A tyrosine on a helix of the STAS domain-containing protein from Sporomusaceae lies in the middle of this site, where two heavy-chain loops of the starting antibody Fv meet it. A second tyrosine and several nonpolar residues lie nearby, with charged side chains toward the edges. The structures here are models, and every effect on binding is a prediction drawn from them.

The target sequence is: MSILVKSDFEQVHINIGGDVCQEHIEFLKNKMLDHLQYGYRRIVLNLNAVGSCHAHALAMLSYVQYRMLTCDGELIIEDEQGIMEELVQA

The starting Fv is: VH: EVKLEESGGGLVQPGGSMKLSCVASGFFLGDAVMNWVRQSPEKGLDWVAEILNEDDNYVTHYAESVKGRFTISRDDSKNSVYLQMNNLRPEDTGIYYCTPSFLMHGYWGQGTLVTVSA VL: DVVMTQTPLSLPVSLGDQASISCRSSQSLLHSNGNTYLHWFLQKPGQSPKLLIYKVSNRFSGVPERFSGSGSGTDFTLKISRVEAEDLGVYFCSQELPRRWTFGGGTKLEIK

Structure prediction before any mutation:
Amino acid sequence: MSILVKSDFEQVHINIGGDVCQEHIEFLKNKMLDHLQYGYRRIVLNLNAVGSCHAHALAMLSYVQYRMLTCDGELIIEDEQGIMEELVQA
Amino acid sequence: EVKLEESGGGLVQPGGSMKLSCVASGFFLGDAVMNWVRQSPEKGLDWVAEILNEDDNYVTHYAESVKGRFTISRDDSKNSVYLQMNNLRPEDTGIYYCTPSFLMHGYWGQGTLVTVSA
Amino acid sequence: DVVMTQTPLSLPVSLGDQASISCRSSQSLLHSNGNTYLHWFLQKPGQSPKLLIYKVSNRFSGVPERFSGSGSGTDFTLKISRVEAEDLGVYFCSQELPRRWTFGGGTKLEIK
């Protein structure tokens, strides 16, 4: 798994490449929650370069979205390949 | 495959107690915010309780109609959620579902029927 | 709590008809982030509820294109362009704000 984080004045962009394995889930969760804690209210998670994603990612992303919404923020998932939809149906 | 299986329902007299279980598979329950929702002919779908995950210190919230009588809990090592129901009333009768919040609202179990009748 | 009111309670149709179901909320569902967390579920006889539409207008995986959702603020509509036999059942709307998930009373779609 590769990760590139860029922030601008309004939001954080997190670009993920390769495979998201089970051992990466806690790290990704904490990375996003740390940005929320720092004060960001928009997180753009780009999964377009992800080859495969472990099923545990679904519950983790659902929780991060919950946390963002309770702080009047948003997690935006960019997923042109439909990796998250494949997890839903797997 | 994401799957939720509720159990523990049955017939009970008013004032009685019952414990429901929900076993999850196909996802890590430990990251999820989990709910119990019930359904009856009279009230339709009626949210009962939620339990947050470890990152939120397992905080719980309850519908006013069950507060003080019901306790939601979880055991992430067993991928399970529970609902302890005390001092049951006829209006608690219904099919009880467990379901995750937000992105996972598409996942409901088959439900377990609770009947509270004299 | 946000009260969700559905009309009609019963909607008799012929197969192939268009169907339209209304859902109104007691307060605006527009979130400060610009989204509206209004969802639609279908419960077929003998089954648990199944997610149909999320966030007003997004079809869940596997949901046919004949289903469409629309609306904003407090007024929302689910439309079925050509009712098929598999569409029969009870439709529920719901709103989700943190901690207080509430549901409409349901609309039964049935054959005349």

Numbering runs sequentially along each chain, which makes that central residue the target's Tyr66. Antibody residues are labelled heavy or light. Each candidate is made from the baseline, the best design so far, and compared with it.

The first candidate changes heavy phenylalanine 27 to isoleucine, asparagine 53 to threonine and methionine 104 to asparagine, and is predicted to bind worse. Heavy Phe27 only grazes the target, but heavy Asn53 hydrogen-bonds to target Tyr63, and heavy Met104 in CDR-H3 lies against target Leu58, Ala59 and Ser62. A polar amide may suit that largely nonpolar patch poorly, though the mutant has no reliable model to show it.

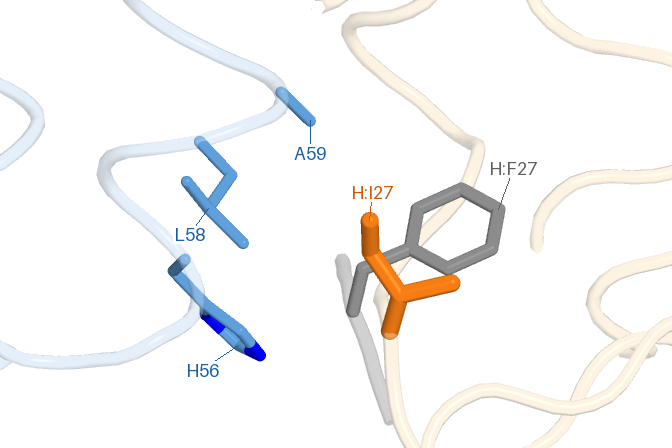
Heavy phenylalanine 27 to isoleucine near target His56, Leu58 and Ala59, with the old side chain gray, the new one orange and target residues blue. The close-ups each come from a single predicted structure, whose polar contacts are dashed; the discussion ignores those that don't recur across predictions.

With heavy phenylalanine 28 to histidine, light histidine 31 to phenylalanine and light serine 61 to proline, predicted binding is reduced. The original residues touch target His56, hydrogen-bond to the backbone of target Leu69 and hydrogen-bond to target Gln89, respectively. Neither new light-chain side chain can donate such a bond, a plausible cost, but the mutant's placement is uncertain.

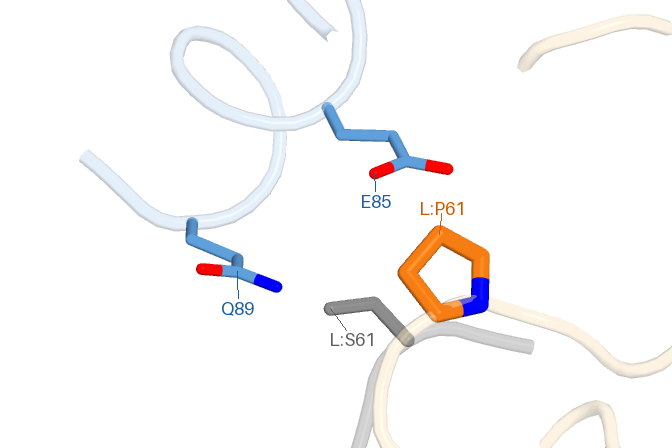
Light serine 61 to proline, with target Glu85 and Gln89.

Pairing heavy phenylalanine 28 to aspartate with heavy leucine 52 to glycine gives a candidate predicted to bind worse. It removes the ring against target His56 and the CDR-H2 side chain against target Tyr66. No dependable arrangement emerges, and either loss could be responsible.

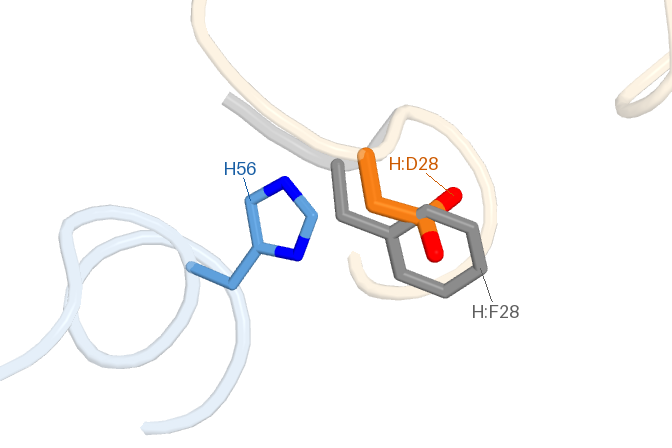
Heavy phenylalanine 28 to aspartate beside target His56.

Next come heavy aspartate 31 to serine, heavy phenylalanine 102 to tryptophan and light tyrosine 37 to arginine, and predicted binding is reduced. Heavy Asp31 forms a salt bridge with target Lys29, while both original rings touch target Leu69. Giving up the bridge and placing a charge beside leucine could each hurt, but the new contacts cannot be modelled with confidence.

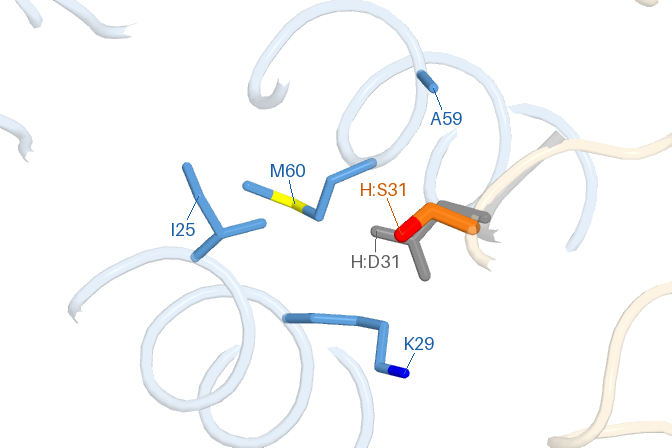
Heavy aspartate 31 to serine, with target Ile25, Lys29, Ala59 and Met60.

Heavy phenylalanine 28 to aspartate returns alongside heavy glycine 106 to alanine, and the pair is predicted to bind better. Heavy Asp28 keeps the contact with target His56 and adds a hydrogen bond involving backbone, while position 106 has no consistent target contact before or after. The ring at 28 therefore seems dispensable, which casts suspicion on the earlier loss of heavy Leu52. Both mutations enter the baseline.

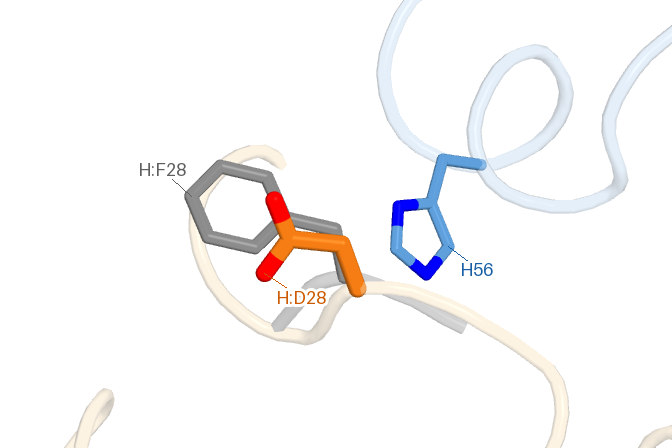
Heavy phenylalanine 28 to aspartate, shown with target His56.

A candidate combining heavy glycine 26 to alanine, aspartate 55 to glycine and phenylalanine 102 to alanine is predicted to bind far worse. Heavy Gly26 only skims target Ala55. The other two mutations remove a salt bridge to target Lys29 and side chains resting on target Tyr63, Tyr66 and Leu69. Their combined loss may be too much, although the complex is too uncertain to read.

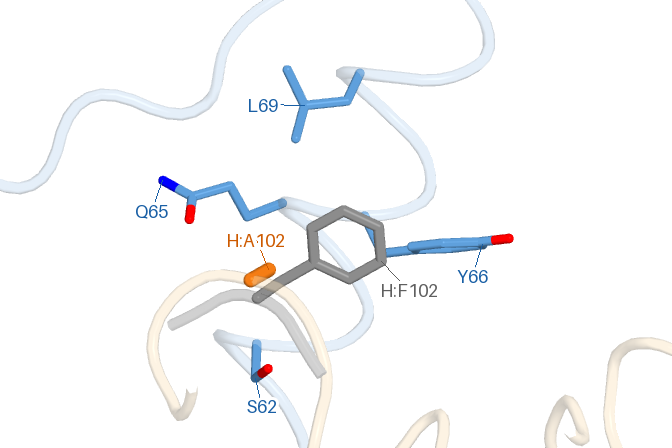
Heavy phenylalanine 102 to alanine, with target Ser62, Gln65, Tyr66 and Leu69.

Changing heavy serine 101 to aspartate and phenylalanine 102 to serine reduces predicted binding. In the baseline, these CDR-H3 neighbours supply a backbone hydrogen bond with target Ser62 and a ring against target Tyr66 and Leu69. The more polar loop finds no convincing placement, so the cause stays open.

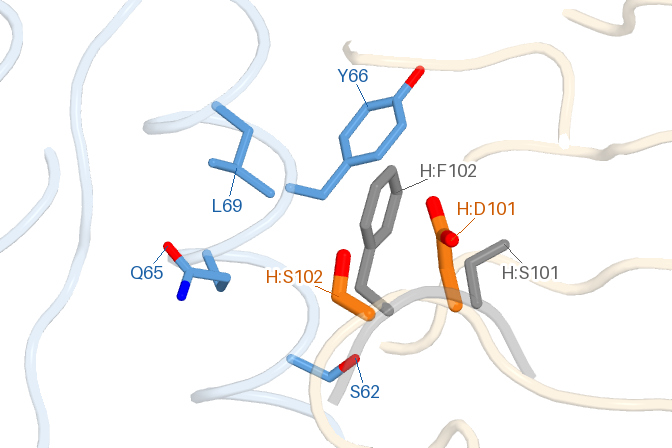
Heavy serine 101 to aspartate and phenylalanine 102 to serine, with target Ser62, Gln65, Tyr66 and Leu69.

Heavy phenylalanine 27 to tyrosine with light phenylalanine 60 to tryptophan is predicted to bind worse. Heavy Tyr27 remains marginal, and light Trp60 reaches target Glu85 as well as Val88. However, heavy Ser101 and Met104 lose contacts with target Ser62, and light Tyr37 loses a hydrogen bond to target Glu74. The larger rings may gain at the rim while disturbing the centre.

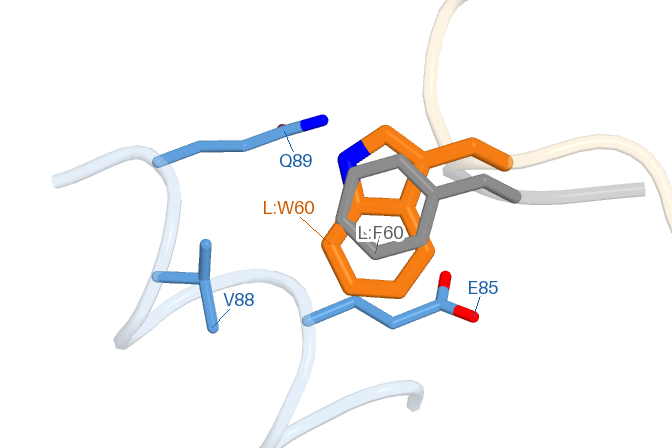
Light phenylalanine 60 to tryptophan, with target Glu85, Val88 and Gln89.

For heavy glycine 26 to proline together with asparagine 53 to valine, predicted binding is sharply reduced. Proline restricts the CDR-H1 backbone near target Ala55, and valine replaces an amide lying against target Tyr63. Either might reshape its loop, but there is no trustworthy model to decide between them.

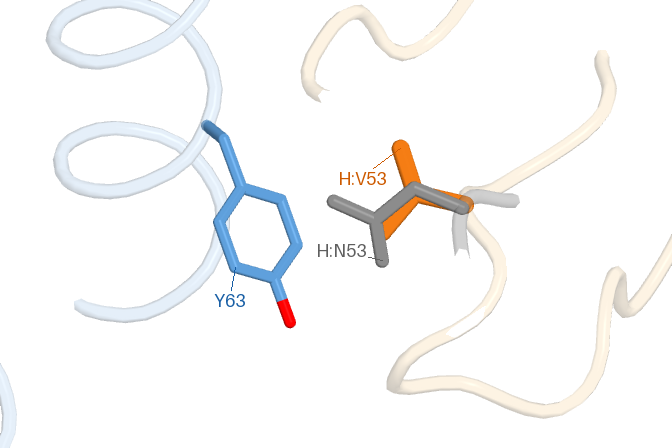
Heavy asparagine 53 to valine beside target Tyr63.

The candidate carrying heavy phenylalanine 102 to glutamate and light arginine 99 to glutamine is predicted to bind worse. Heavy Glu102 touches target Gln65 and Tyr66 but gives up Leu69, and light Gln99 loses the arginine's faint contact with target Tyr66 and Thr70. Partly burying a carboxylate here may cost more than new light-chain contacts with target Glu74 and Gln89 repay.

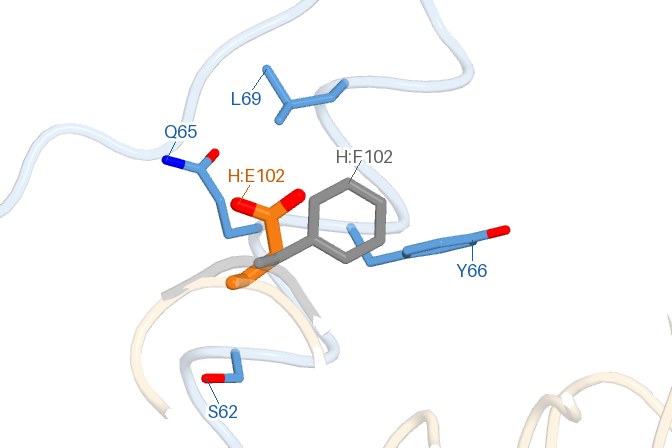
Heavy phenylalanine 102 to glutamate, with target Ser62, Gln65, Tyr66 and Leu69.

Heavy alanine 32 to valine plus light asparagine 35 to serine greatly reduces predicted binding. Valine adds bulk where alanine just brushes target Ala59, and serine may be too short to keep the asparagine's hydrogen bond to target Glu74. Both explanations are tentative, since the mutant's position on the target is unresolved.

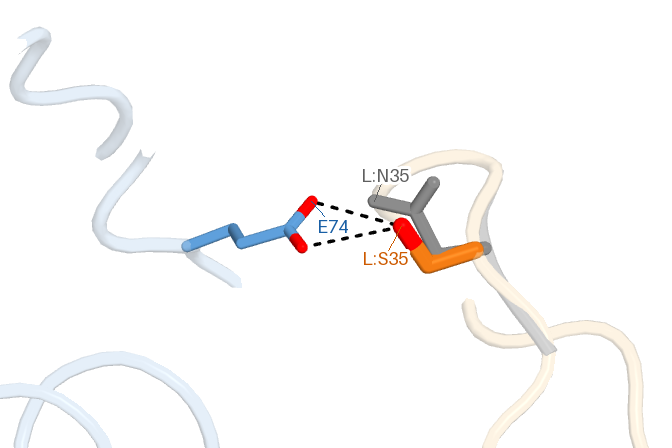
Light asparagine 35 to serine beside target Glu74.

On its own, light phenylalanine 60 to tyrosine is predicted to bind better. This CDR-L2 ring gives up its contact with target Val88 and merely brushes Gln89, while heavy Asp55 comes near the like-charged target Glu26. These contacts do not explain the gain, but the tyrosine joins the baseline.

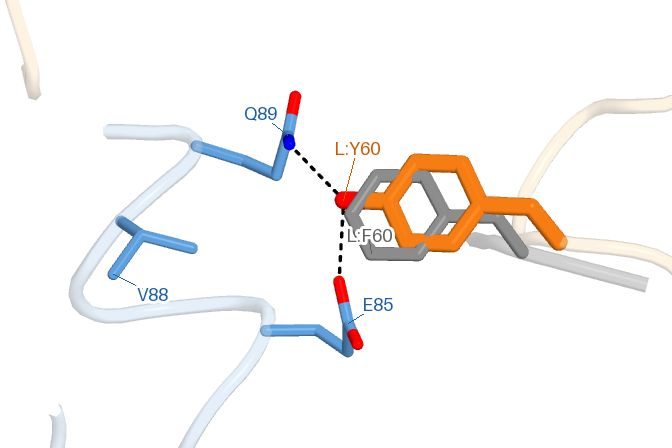
Light phenylalanine 60 to tyrosine, with target Glu85, Val88 and Gln89.

Another single mutation, heavy aspartate 31 to tyrosine, is predicted to bind far worse. The tyrosine keeps contact with target Ala59 and Met60, reaches Ile25 and Lys29, and replaces repulsion from Glu26 with a hydrogen bond. It sacrifices the salt bridge to target Lys29, but otherwise the contacts look favourable and hardly account for so large a drop.

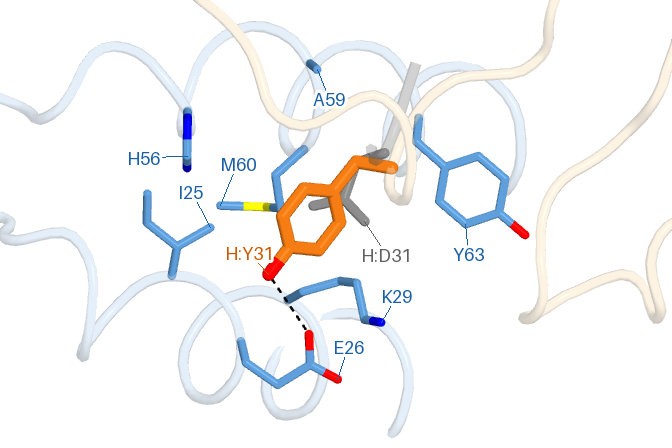
Heavy aspartate 31 to tyrosine, with target Ile25, Glu26, Lys29, Ala59 and Met60.

When heavy aspartate 31 to tyrosine is combined with phenylalanine 102 to serine, predicted binding is improved. Heavy Tyr31 makes the same contacts as before. Heavy Ser102 leaves target Leu69, touches Gln65 and Tyr66, and hydrogen-bonds to the backbone of Ser62. Heavy Ser101 now meets target Tyr66, and heavy Met104 gains a backbone hydrogen bond with target Ser62.

The serine is all that separates this candidate from the previous one, so it makes the difference in this setting, perhaps by letting CDR-H3 settle closer to the helix. Its poorer showing beside heavy Asp101 suggests that the benefit depends on context. Both mutations are kept.

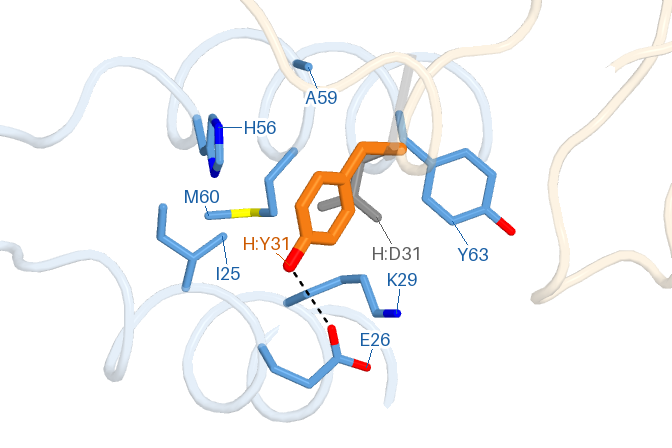
Heavy aspartate 31 to tyrosine, shown with target Glu26, Lys29, Met60 and Tyr63.

Heavy serine 101 to aspartate, heavy histidine 105 to isoleucine and light arginine 99 to glycine together are predicted to bind better. Heavy Asp101 preserves the contacts with target Ser62 and Tyr66, heavy Ile105 newly grazes target Val88, and light Gly99 forfeits a hydrogen bond to target Tyr66. Heavy Ser102 and Met104 lose their hydrogen bonds with target Ser62.

In exchange, heavy Phe27 meets target Leu58, and heavy Leu103 contacts target Leu87 and bonds backbone to backbone with Val88. That closer hold on the target's C-terminal stretch may explain the gain. All three mutations go forward, so heavy Asp101 and Ser102, unfavourable together earlier, now coexist in the baseline.

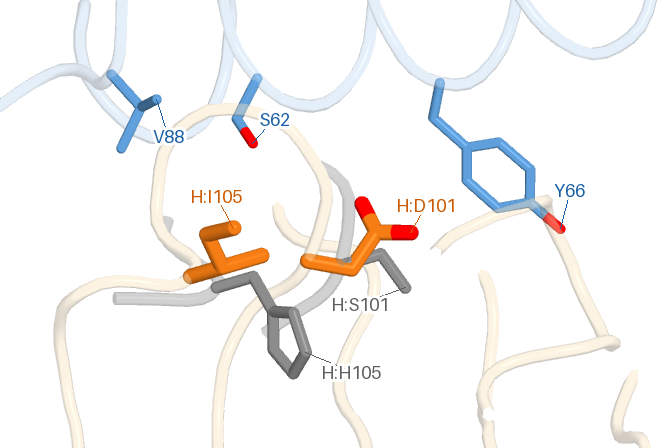
Heavy serine 101 to aspartate and histidine 105 to isoleucine, with target Ser62, Tyr66 and Val88.

With light serine 32 to glycine and glutamate 96 to glutamine, predicted binding is improved. Glycine surrenders a hydrogen bond to target Asp72, and position 96 stays clear of the target. Light Asn33 gains contact with target Glu74, as does heavy Ser102 with target Tyr66. A more flexible CDR-L1 or the removed charge might help indirectly, and both mutations are retained.

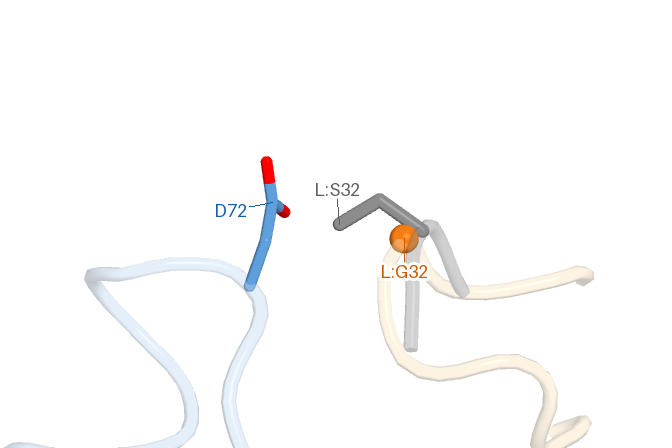
Light serine 32 to glycine beside target Asp72.

Heavy aspartate 56 to asparagine with light tyrosine 60 to phenylalanine leaves predicted binding essentially unchanged. Heavy Asn56 still hydrogen-bonds to target Tyr63, though it no longer rests against the ring, and either aromatic at light 60 now touches target Val88. The similar side chains appear to do similar jobs, and the baseline stands.

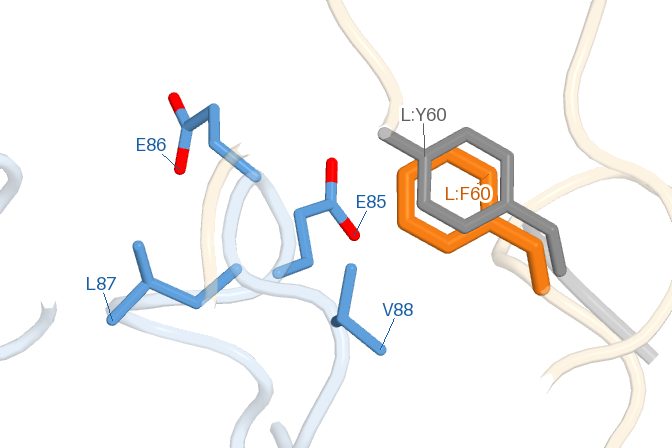
Light tyrosine 60 to phenylalanine, with target Glu85, Glu86, Leu87 and Val88.

Heavy glycine 26 to leucine, heavy valine 33 to methionine and light asparagine 33 to arginine give a candidate predicted to bind far worse. Heavy Leu26 only grazes target Ala90, and heavy Met33 still touches both target tyrosines. Light Arg33, however, loses the backbone hydrogen bond to target Gly73 and the contact with Glu74, and approaches the like-charged target Arg42. Heavy Leu103 also releases target Leu87 and Val88. The repulsion and lost contacts probably share the blame.

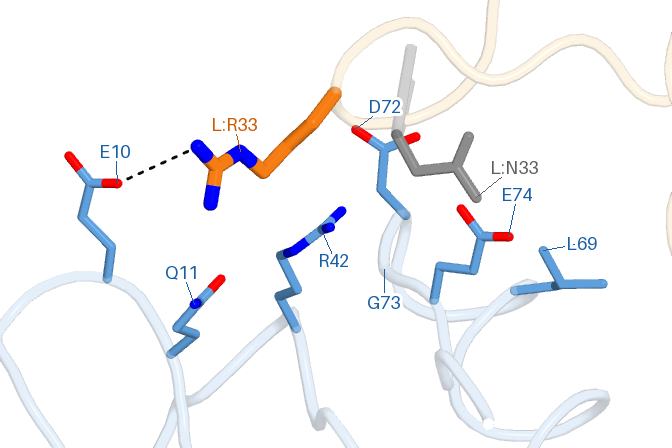
Light asparagine 33 to arginine, with target Arg42, Asp72, Gly73 and Glu74.

The best design is therefore the baseline that gained light Gly32 and Gln96. It also carries heavy Asp28, Tyr31, Asp101, Ser102, Ile105 and Ala106, and light Tyr60 and Gly99. It is predicted to bind far better than the start, with a confidently modelled interface.

Its sequence is: VH: EVKLEESGGGLVQPGGSMKLSCVASGFDLGYAVMNWVRQSPEKGLDWVAEILNEDDNYVTHYAESVKGRFTISRDDSKNSVYLQMNNLRPEDTGIYYCTPDSLMIAYWGQGTLVTVSA VL: DVVMTQTPLSLPVSLGDQASISCRSSQSLLHGNGNTYLHWFLQKPGQSPKLLIYKVSNRYSGVPERFSGSGSGTDFTLKISRVEAEDLGVYFCSQQLPGRWTFGGGTKLEIK

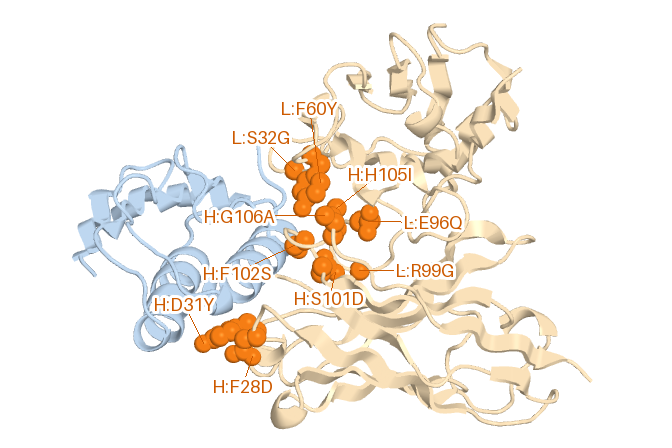
The final complex, with the target pale blue, the antibody pale orange and side chains that differ from the start as orange spheres.

The predictions favour a binder that surrounds target Tyr63 and Tyr66 with aliphatic side chains, such as heavy Val33 and Leu52, and hydrogen-bonding partners, such as heavy Glu50 and Asp56. Nonpolar heavy Leu103 and Met104 cover the patch from target Leu58 to Ser62, with heavy Leu103 also holding target Leu87 and the Val88 backbone. Serine suits heavy 102 when paired with tyrosine at heavy 31, which spans target Ile25, Glu26 and Met60 while the acidic heavy Asp55 pairs with target Lys29.

On the light side, the models favour rings against target Leu69 and Val88, asparagines at light 33 and 35 bonding to target Gly73 and Glu74, and light Lys55 opposite that glutamate. They argue for caution with a positive charge near target Arg42, tryptophan at light 60, and any replacement of heavy Gly26, although each was tried only alongside other mutations. Heavy Tyr31 is best avoided without its partner serine, since the same local contacts accompany opposite predicted outcomes.